Replacing side chains in a minibinder against a Streptomyces UbiC-associated domain

The surface this binder covers is mostly beta sheet: a strand available for backbone pairing, beside a patch of aliphatic and aromatic side chains bordered by arginines. It belongs to a UbiC transcription regulator-associated domain-containing protein from Streptomyces.

Target sequence: MAAALGGPPGTRVVLWRSVLSRAGSPWAIREMYVPLGLVDLQAQHLLATDLVDASEVLDKAGLPETAYAHSTSARPTRGDEAELLKSPVALALSVRRVSYSGEQARSCEYVIIRADRVALAGSSGNVPNYGEPDAK

Starting binder, 64 residues: GILTLRKRFDFEDGSVENAIVYVFFDDSEDIEDVIEMAKDVAAAVLYRPPGVKTMKISITIKRS

Folding the sequences together gives this model.
């Protein structure tokens, strides 16, 4: 994680972690890491709330997003993830997004999703007879 | 059942991409809640690529 943000080992970061829910049902854990030196205390407070778009806070701190990279992987749940997600399965989808302002990685975000509730897919170009996933 | 949320992106260069979320749900769940969950998932994980001219969202529901 620190390496993804471009810092040396031991680089200090601020972490915000929340459980994403709908109608009392959790579906993901969101973890957002920001290098400590990029944000002052006011920005850190704003990033801790669910009411403010994190990208907007970083933009106003002089770090507009110019690029991002993301990946999705499947992995076993770790630590307290299964408990927080109220998940009957020990499997998660981990969506990782690293955001950049110029050459500065400004944030690394994980969305850790209950693997039994969500699947992701995509297509490009003209895909004839694009099928639906198998019914479960 | 399965709820499919599809974002279709039509790009300035004429190309087309789709980003898709599938939400698996139990027949006992309120479909309105499942629709809202799918929107929440899409907002969290489906990023808008650069060069998009138009974007359309469609939702399809298939009960088991």
């Amino acid at each position: 994680m620190a390496a993804a943000l471009g810092g040396p080992p031991g680089t200090r970061v601020v972490l915000w972690r929340s459980v994403l829910s709908r109608a009392g049902s959790p579906w993901a854990i969101r973890e957002m890491y920001v290098p400590l030196g990029l944000v002052d205390l006011q920005a850190q407070h704003l990033l801790a709330t669910d009411l403010v778009d994190a990208s907007e806070v970083l933009d106003k701190a002089g770090l507009p997003e110019t690029a991002y990279a993301h990946s999705t992987s499947a992995r076993p749940t770790r630590g307290d993830e299964a408990e927080l997600l109220k998940s009957p399965v020990a499997l998660a989808l981990s969506v990782r997004r690293v955001s950049y302002s110029g050459e500065q990685a400004r944030s690394c975000e994980y969305v850790i999703i209950r693997a039994d509730r969500v699947a992701l897919a995509g297509s490009s170009g003209n895909v004839p007879n694009y099928g639906e996933p198998d019914a479960k | 059942g399965i709820l499919t949320l599809r974002k279709r992106f039509d790009f300035e260069d004429g190309s087309v991409e789709n980003a898709i979320v599938y939400v698996f749900f139990d027949d006992s769940e309120d479909i309105e809640d499942v629709i809202e969950m799918a929107k929440d998932v899409a907002a969290a994980v489906l990023y808008r690529p650069p060069g998009v001219k138009t974007m359309k969202i469609s939702i399809t529901i298939k009960r088991s």

Structures and effects on binding alike are computed rather than measured, and reflect how a prediction model judges the interface. Each step makes one replacement in the running best, initially the starting binder, and is compared with it.

Q: What does V45D, in the binder's helix, do?

A: It is predicted to bind far worse. Valine rests against target V95, V111 and L120, whereas aspartate leaves all three and makes a backbone hydrogen bond with target H70. A charge probably cannot settle in this nonpolar patch, and new contacts from binder R6 and L46 do not compensate.

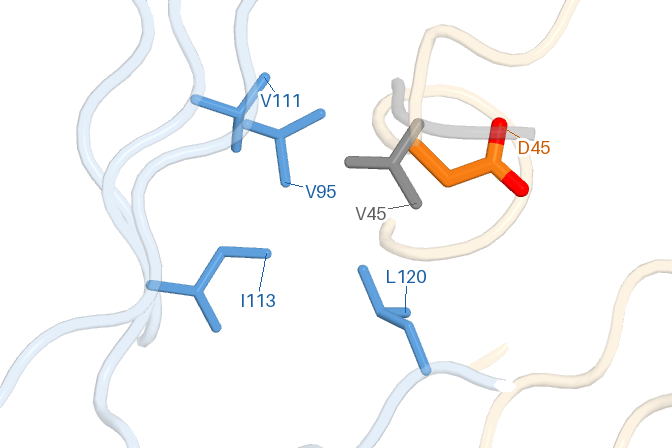
V45D beside target V95, V111 and L120, with the old side chain gray, the new one orange and target residues blue. Here and below, any dashes link polar atoms that lie close in one sampled model; the text goes by what most predictions agree on, which may be fewer bonds.

Q: How does Y47F fare in the loop after the helix?

A: It outperforms the start in silico and becomes the running best. The ring keeps its contacts with target Y68, H70 and R97 and adds V95. Shedding the hydroxyl may let it sit more comfortably against that nonpolar valine.

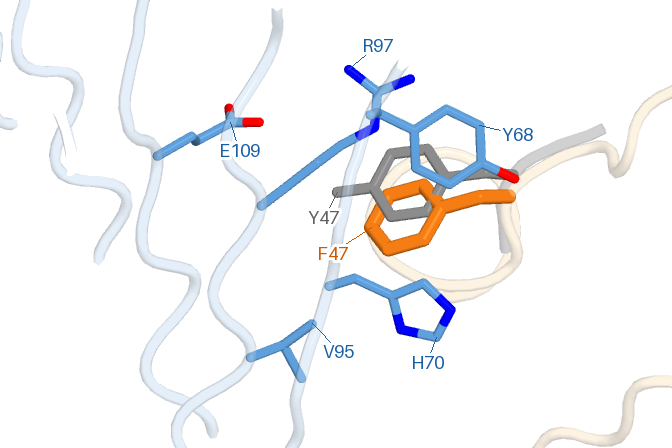
Y47F among target Y68, H70, V95 and R97.

Q: What follows when D40E lengthens an acid on the helix?

A: The modelled interaction gets weaker. Both acids form a salt bridge with target R22 and lie against W27, and glutamate even adds a hydrogen bond to W27. However, target V111 now meets binder A44 instead of V45, so the extra length may disturb how the helix sits.

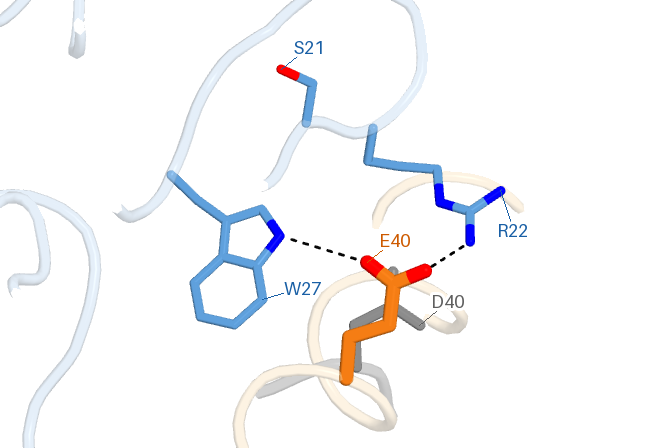
D40E near target S21, R22 and W27.

Q: What about an aromatic there, D40W?

A: This is expected to hurt greatly. Aspartate pairs with target R22, but with tryptophan the binder cannot be placed reliably, so no new contacts can be described. Lost charge and added bulk are both plausible causes.

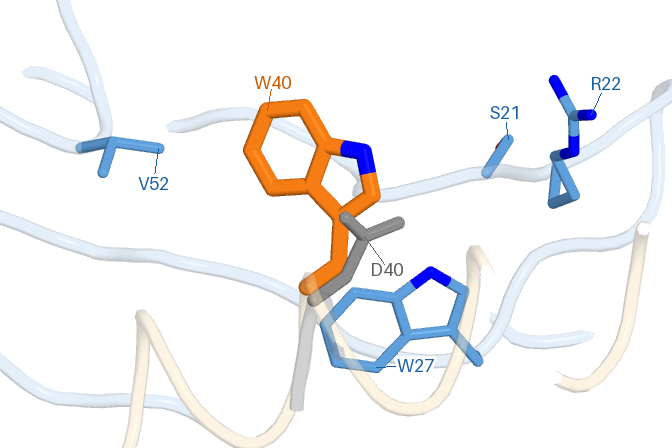
D40W with target R22 and W27.

Q: How does V23Y, on the binder's second strand, compare?

A: It underperforms in silico. Valine only grazes target R117, while tyrosine lies against it. Meanwhile binder M37 loses target W27 and R117, and binder D33 loses target A23. Although binder A44 gains contacts, the ring seems to unsettle the helix.

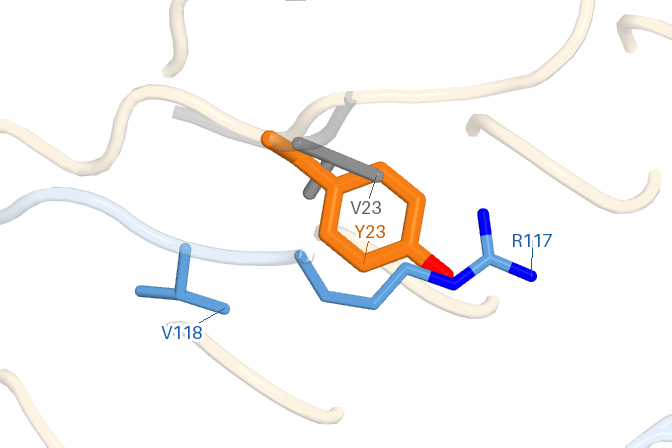
V23Y beside target R117 and V118.

Q: What is the effect of I20E on the same strand?

A: Binding is predicted to be worse. Backbone pairing and packing with target A121 survive, but contact with target Y130 goes. A carboxylate is probably a poorer cover for this nonpolar spot than isoleucine.

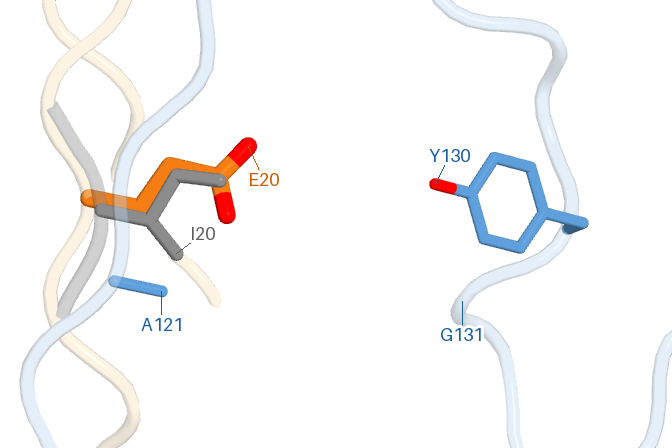
I20E near target A121 and Y130.

Q: What does E17L, earlier along that strand, do?

A: It weakens the modelled interaction. Glutamate lies against target S124, whereas leucine only brushes S123 and S124. These serines may favor a polar neighbor.

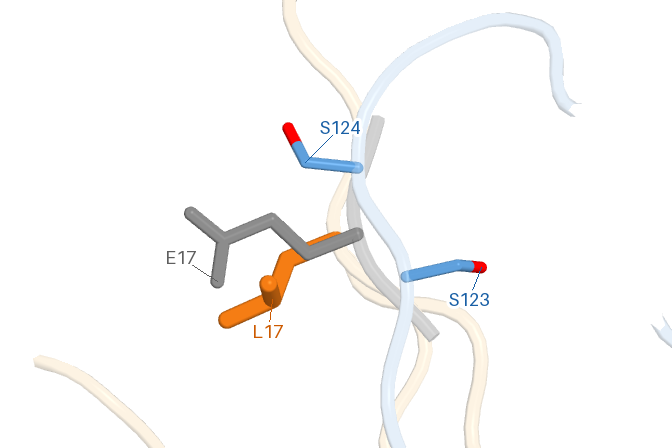
E17L opposite target S123 and S124.

Q: What happens when F24Y adds a hydroxyl to this strand?

A: Predicted binding is about the same, and phenylalanine stays. Either residue makes the backbone hydrogen bonds with target R117 and touches R117 and A119. Tyrosine loses contact with target V118 at no evident cost.

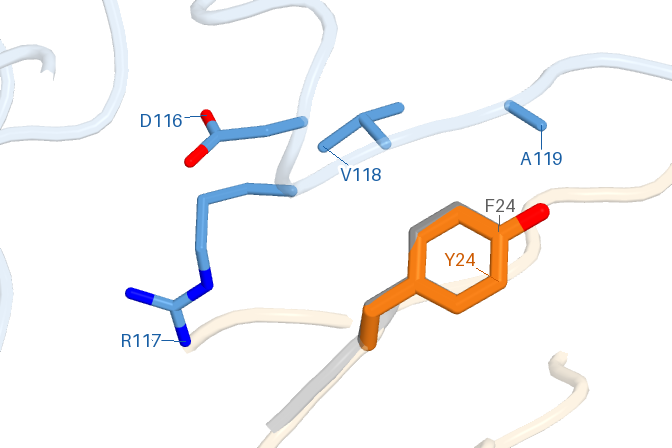
F24Y alongside target R117, V118 and A119.

Q: How does the strand take N18D?

A: The modelled interaction is essentially unchanged, so asparagine stays. Both residues pair with the backbone of target S123 and make a further hydrogen bond to it. Their similar shapes apparently serve equally well.

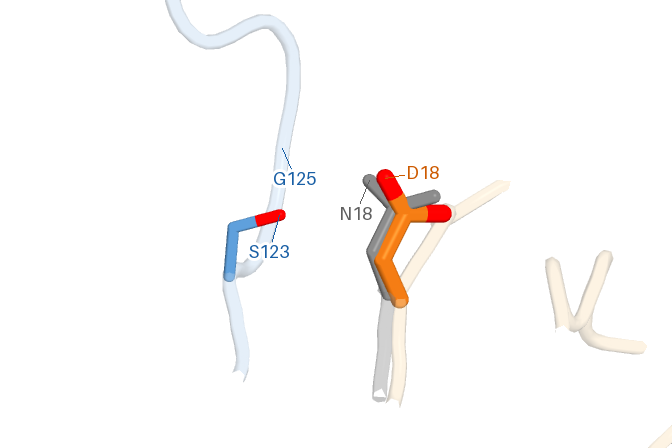
N18D near target S123 and G125.

Q: What comes of E29R, a charge reversal in the loop before the helix?

A: It underperforms by a wide margin in silico. Glutamate's salt bridge to target R117 gives way to two positive charges close together. Binder F24 and M37 also each lose an interaction with R117. Repulsion likely outweighs the new hydrogen bond to target S25.

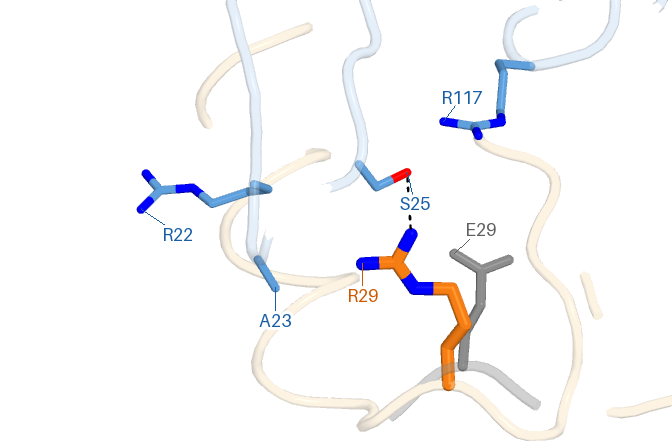
E29R with target S25 and R117.

Q: Back on the second strand, what does I20F do?

A: It comes out about level in silico and is not kept. Phenylalanine preserves the contacts with target A121 and Y130 and adds G122 and G131. Taken with I20E, this suggests that nonpolar character matters more here than size.

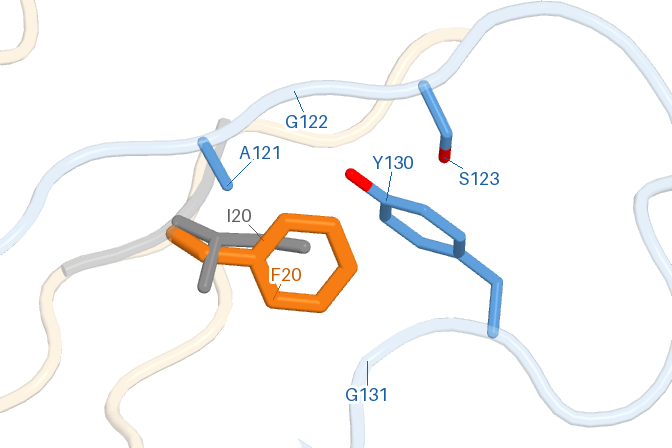
I20F beside target A121, G122, Y130 and G131.

Q: How does D33T, early in the helix, fare?

A: It is expected to make little difference, and aspartate remains. Aspartate touches target A23, while threonine touches neighboring R22 instead. This acid has no salt bridge to lose, which may explain the tolerance.

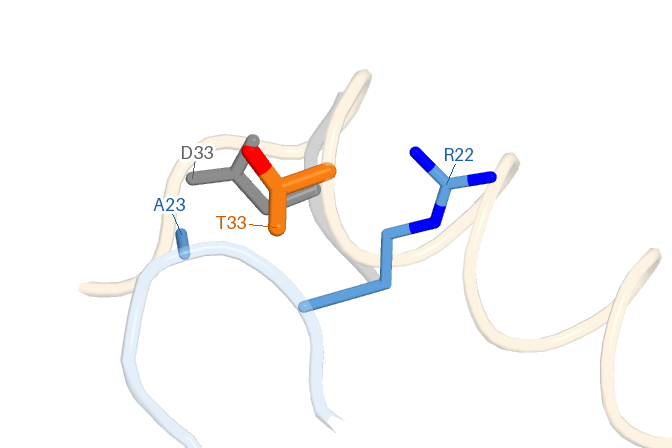
D33T next to target R22 and A23.

Q: What results from V41A, further along the helix?

A: The design is predicted to bind worse. Valine spans target W27 and V118, but alanine reaches only W27. Binder V45 also loses target V111. The smaller side chain probably leaves a gap in the nonpolar packing.

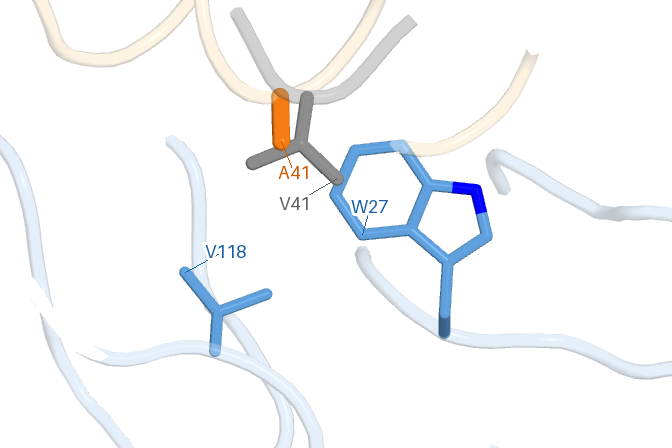
V41A with target W27 and V118.

Q: What does F47L do in the loop after the helix?

A: The modelled interaction gets much weaker. Leucine keeps target Y68 and H70 but loses V95 and R97. Though nonpolar, it seems to lack the broad, flat face needed to span this site.

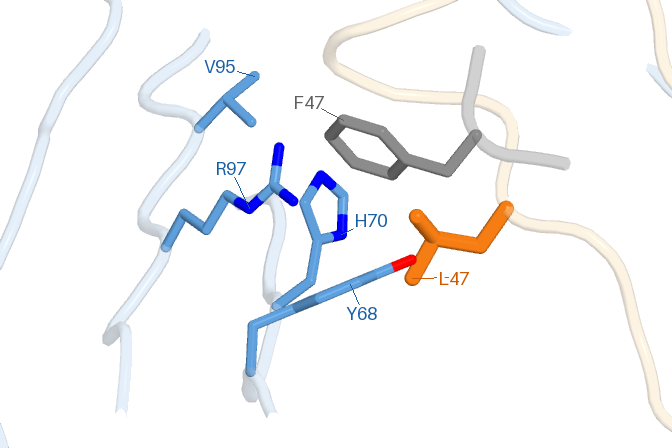
F47L among target Y68, H70, V95 and R97.

Q: How does the helix replacement E36F turn out?

A: It is expected to hurt. Both side chains lie against target R22, so the contacts offer little explanation. Glutamate may contribute attraction to the arginine even without a salt bridge.

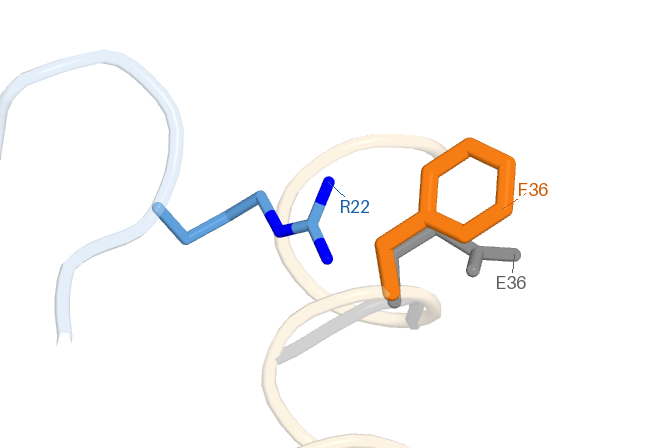
E36F beside target R22.

Q: What about P50F, in the loop beyond F47?

A: It is predicted to bind better, and joins Y47F in the running best. Proline has no consistent partner, whereas phenylalanine lies across target T66, A67 and Y68. Binder R6 also gains contact with target Y130. The ring likely extends the interface, though removing proline may also free the loop.

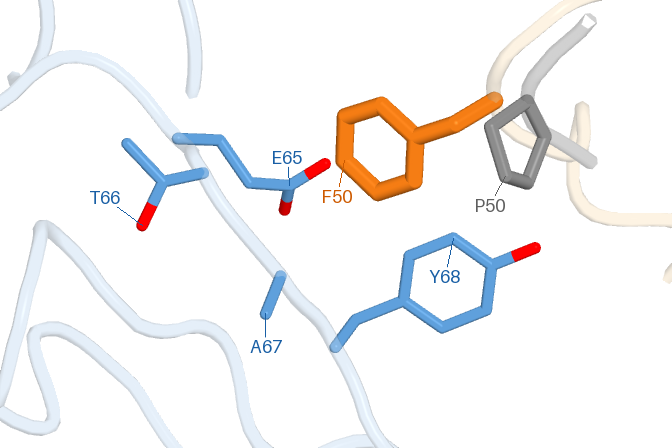
P50F near target T66, A67 and Y68.

Q: With F50 in place, what does F47L do?

A: It underperforms the running best in silico. Leucine now keeps target Y68 and R97 but loses H70 and V95. In both backgrounds it covers only part of the site that phenylalanine fills, which probably explains the losses.

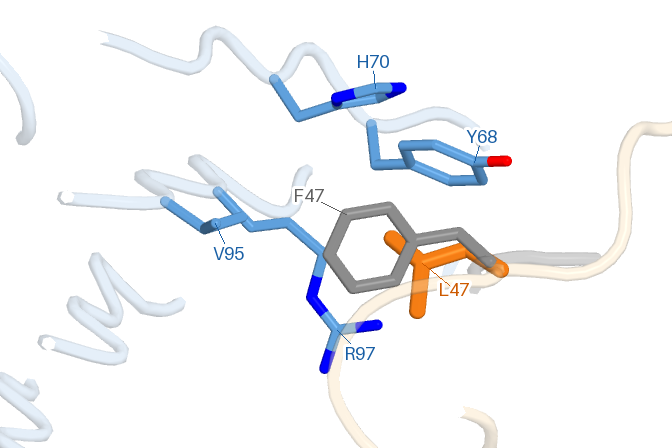
F47L in the F50 design, with target Y68, H70, V95 and R97.

The best design overall carries Y47F and P50F. Its interface is modelled with confidence, and it is predicted to bind far better than the start.

Final sequence: GILTLRKRFDFEDGSVENAIVYVFFDDSEDIEDVIEMAKDVAAAVLFRPFGVKTMKISITIKRS

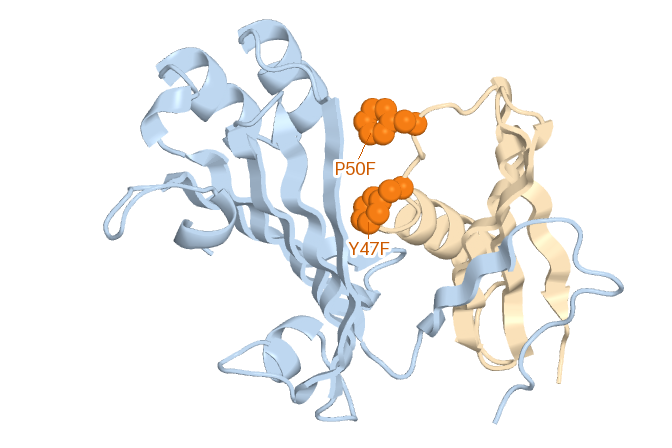
The final complex, with the target pale blue, the binder pale orange and the side chains changed by Y47F and P50F as orange spheres.

The predictions favor a binder whose second strand pairs, through V16, N18, I20, Y22 and F24, with the target backbone from R117 to G125. Along that strand they prefer a nonpolar residue at 20, glutamate over leucine at 17 and valine over tyrosine at 23. The binder's helix does best with valines at 41 and 45 covering the nonpolar patch, and acids at binder positions 29, 36 and 40 suit target R117 and R22, with the shorter aspartate preferred at 40.

In the following loop, the predictions favor phenylalanines at 47 and 50, both touching target Y68. The things most worth avoiding are an acid at 45, a positive charge at 29, a bulky ring at 40 and loss of the ring at 47.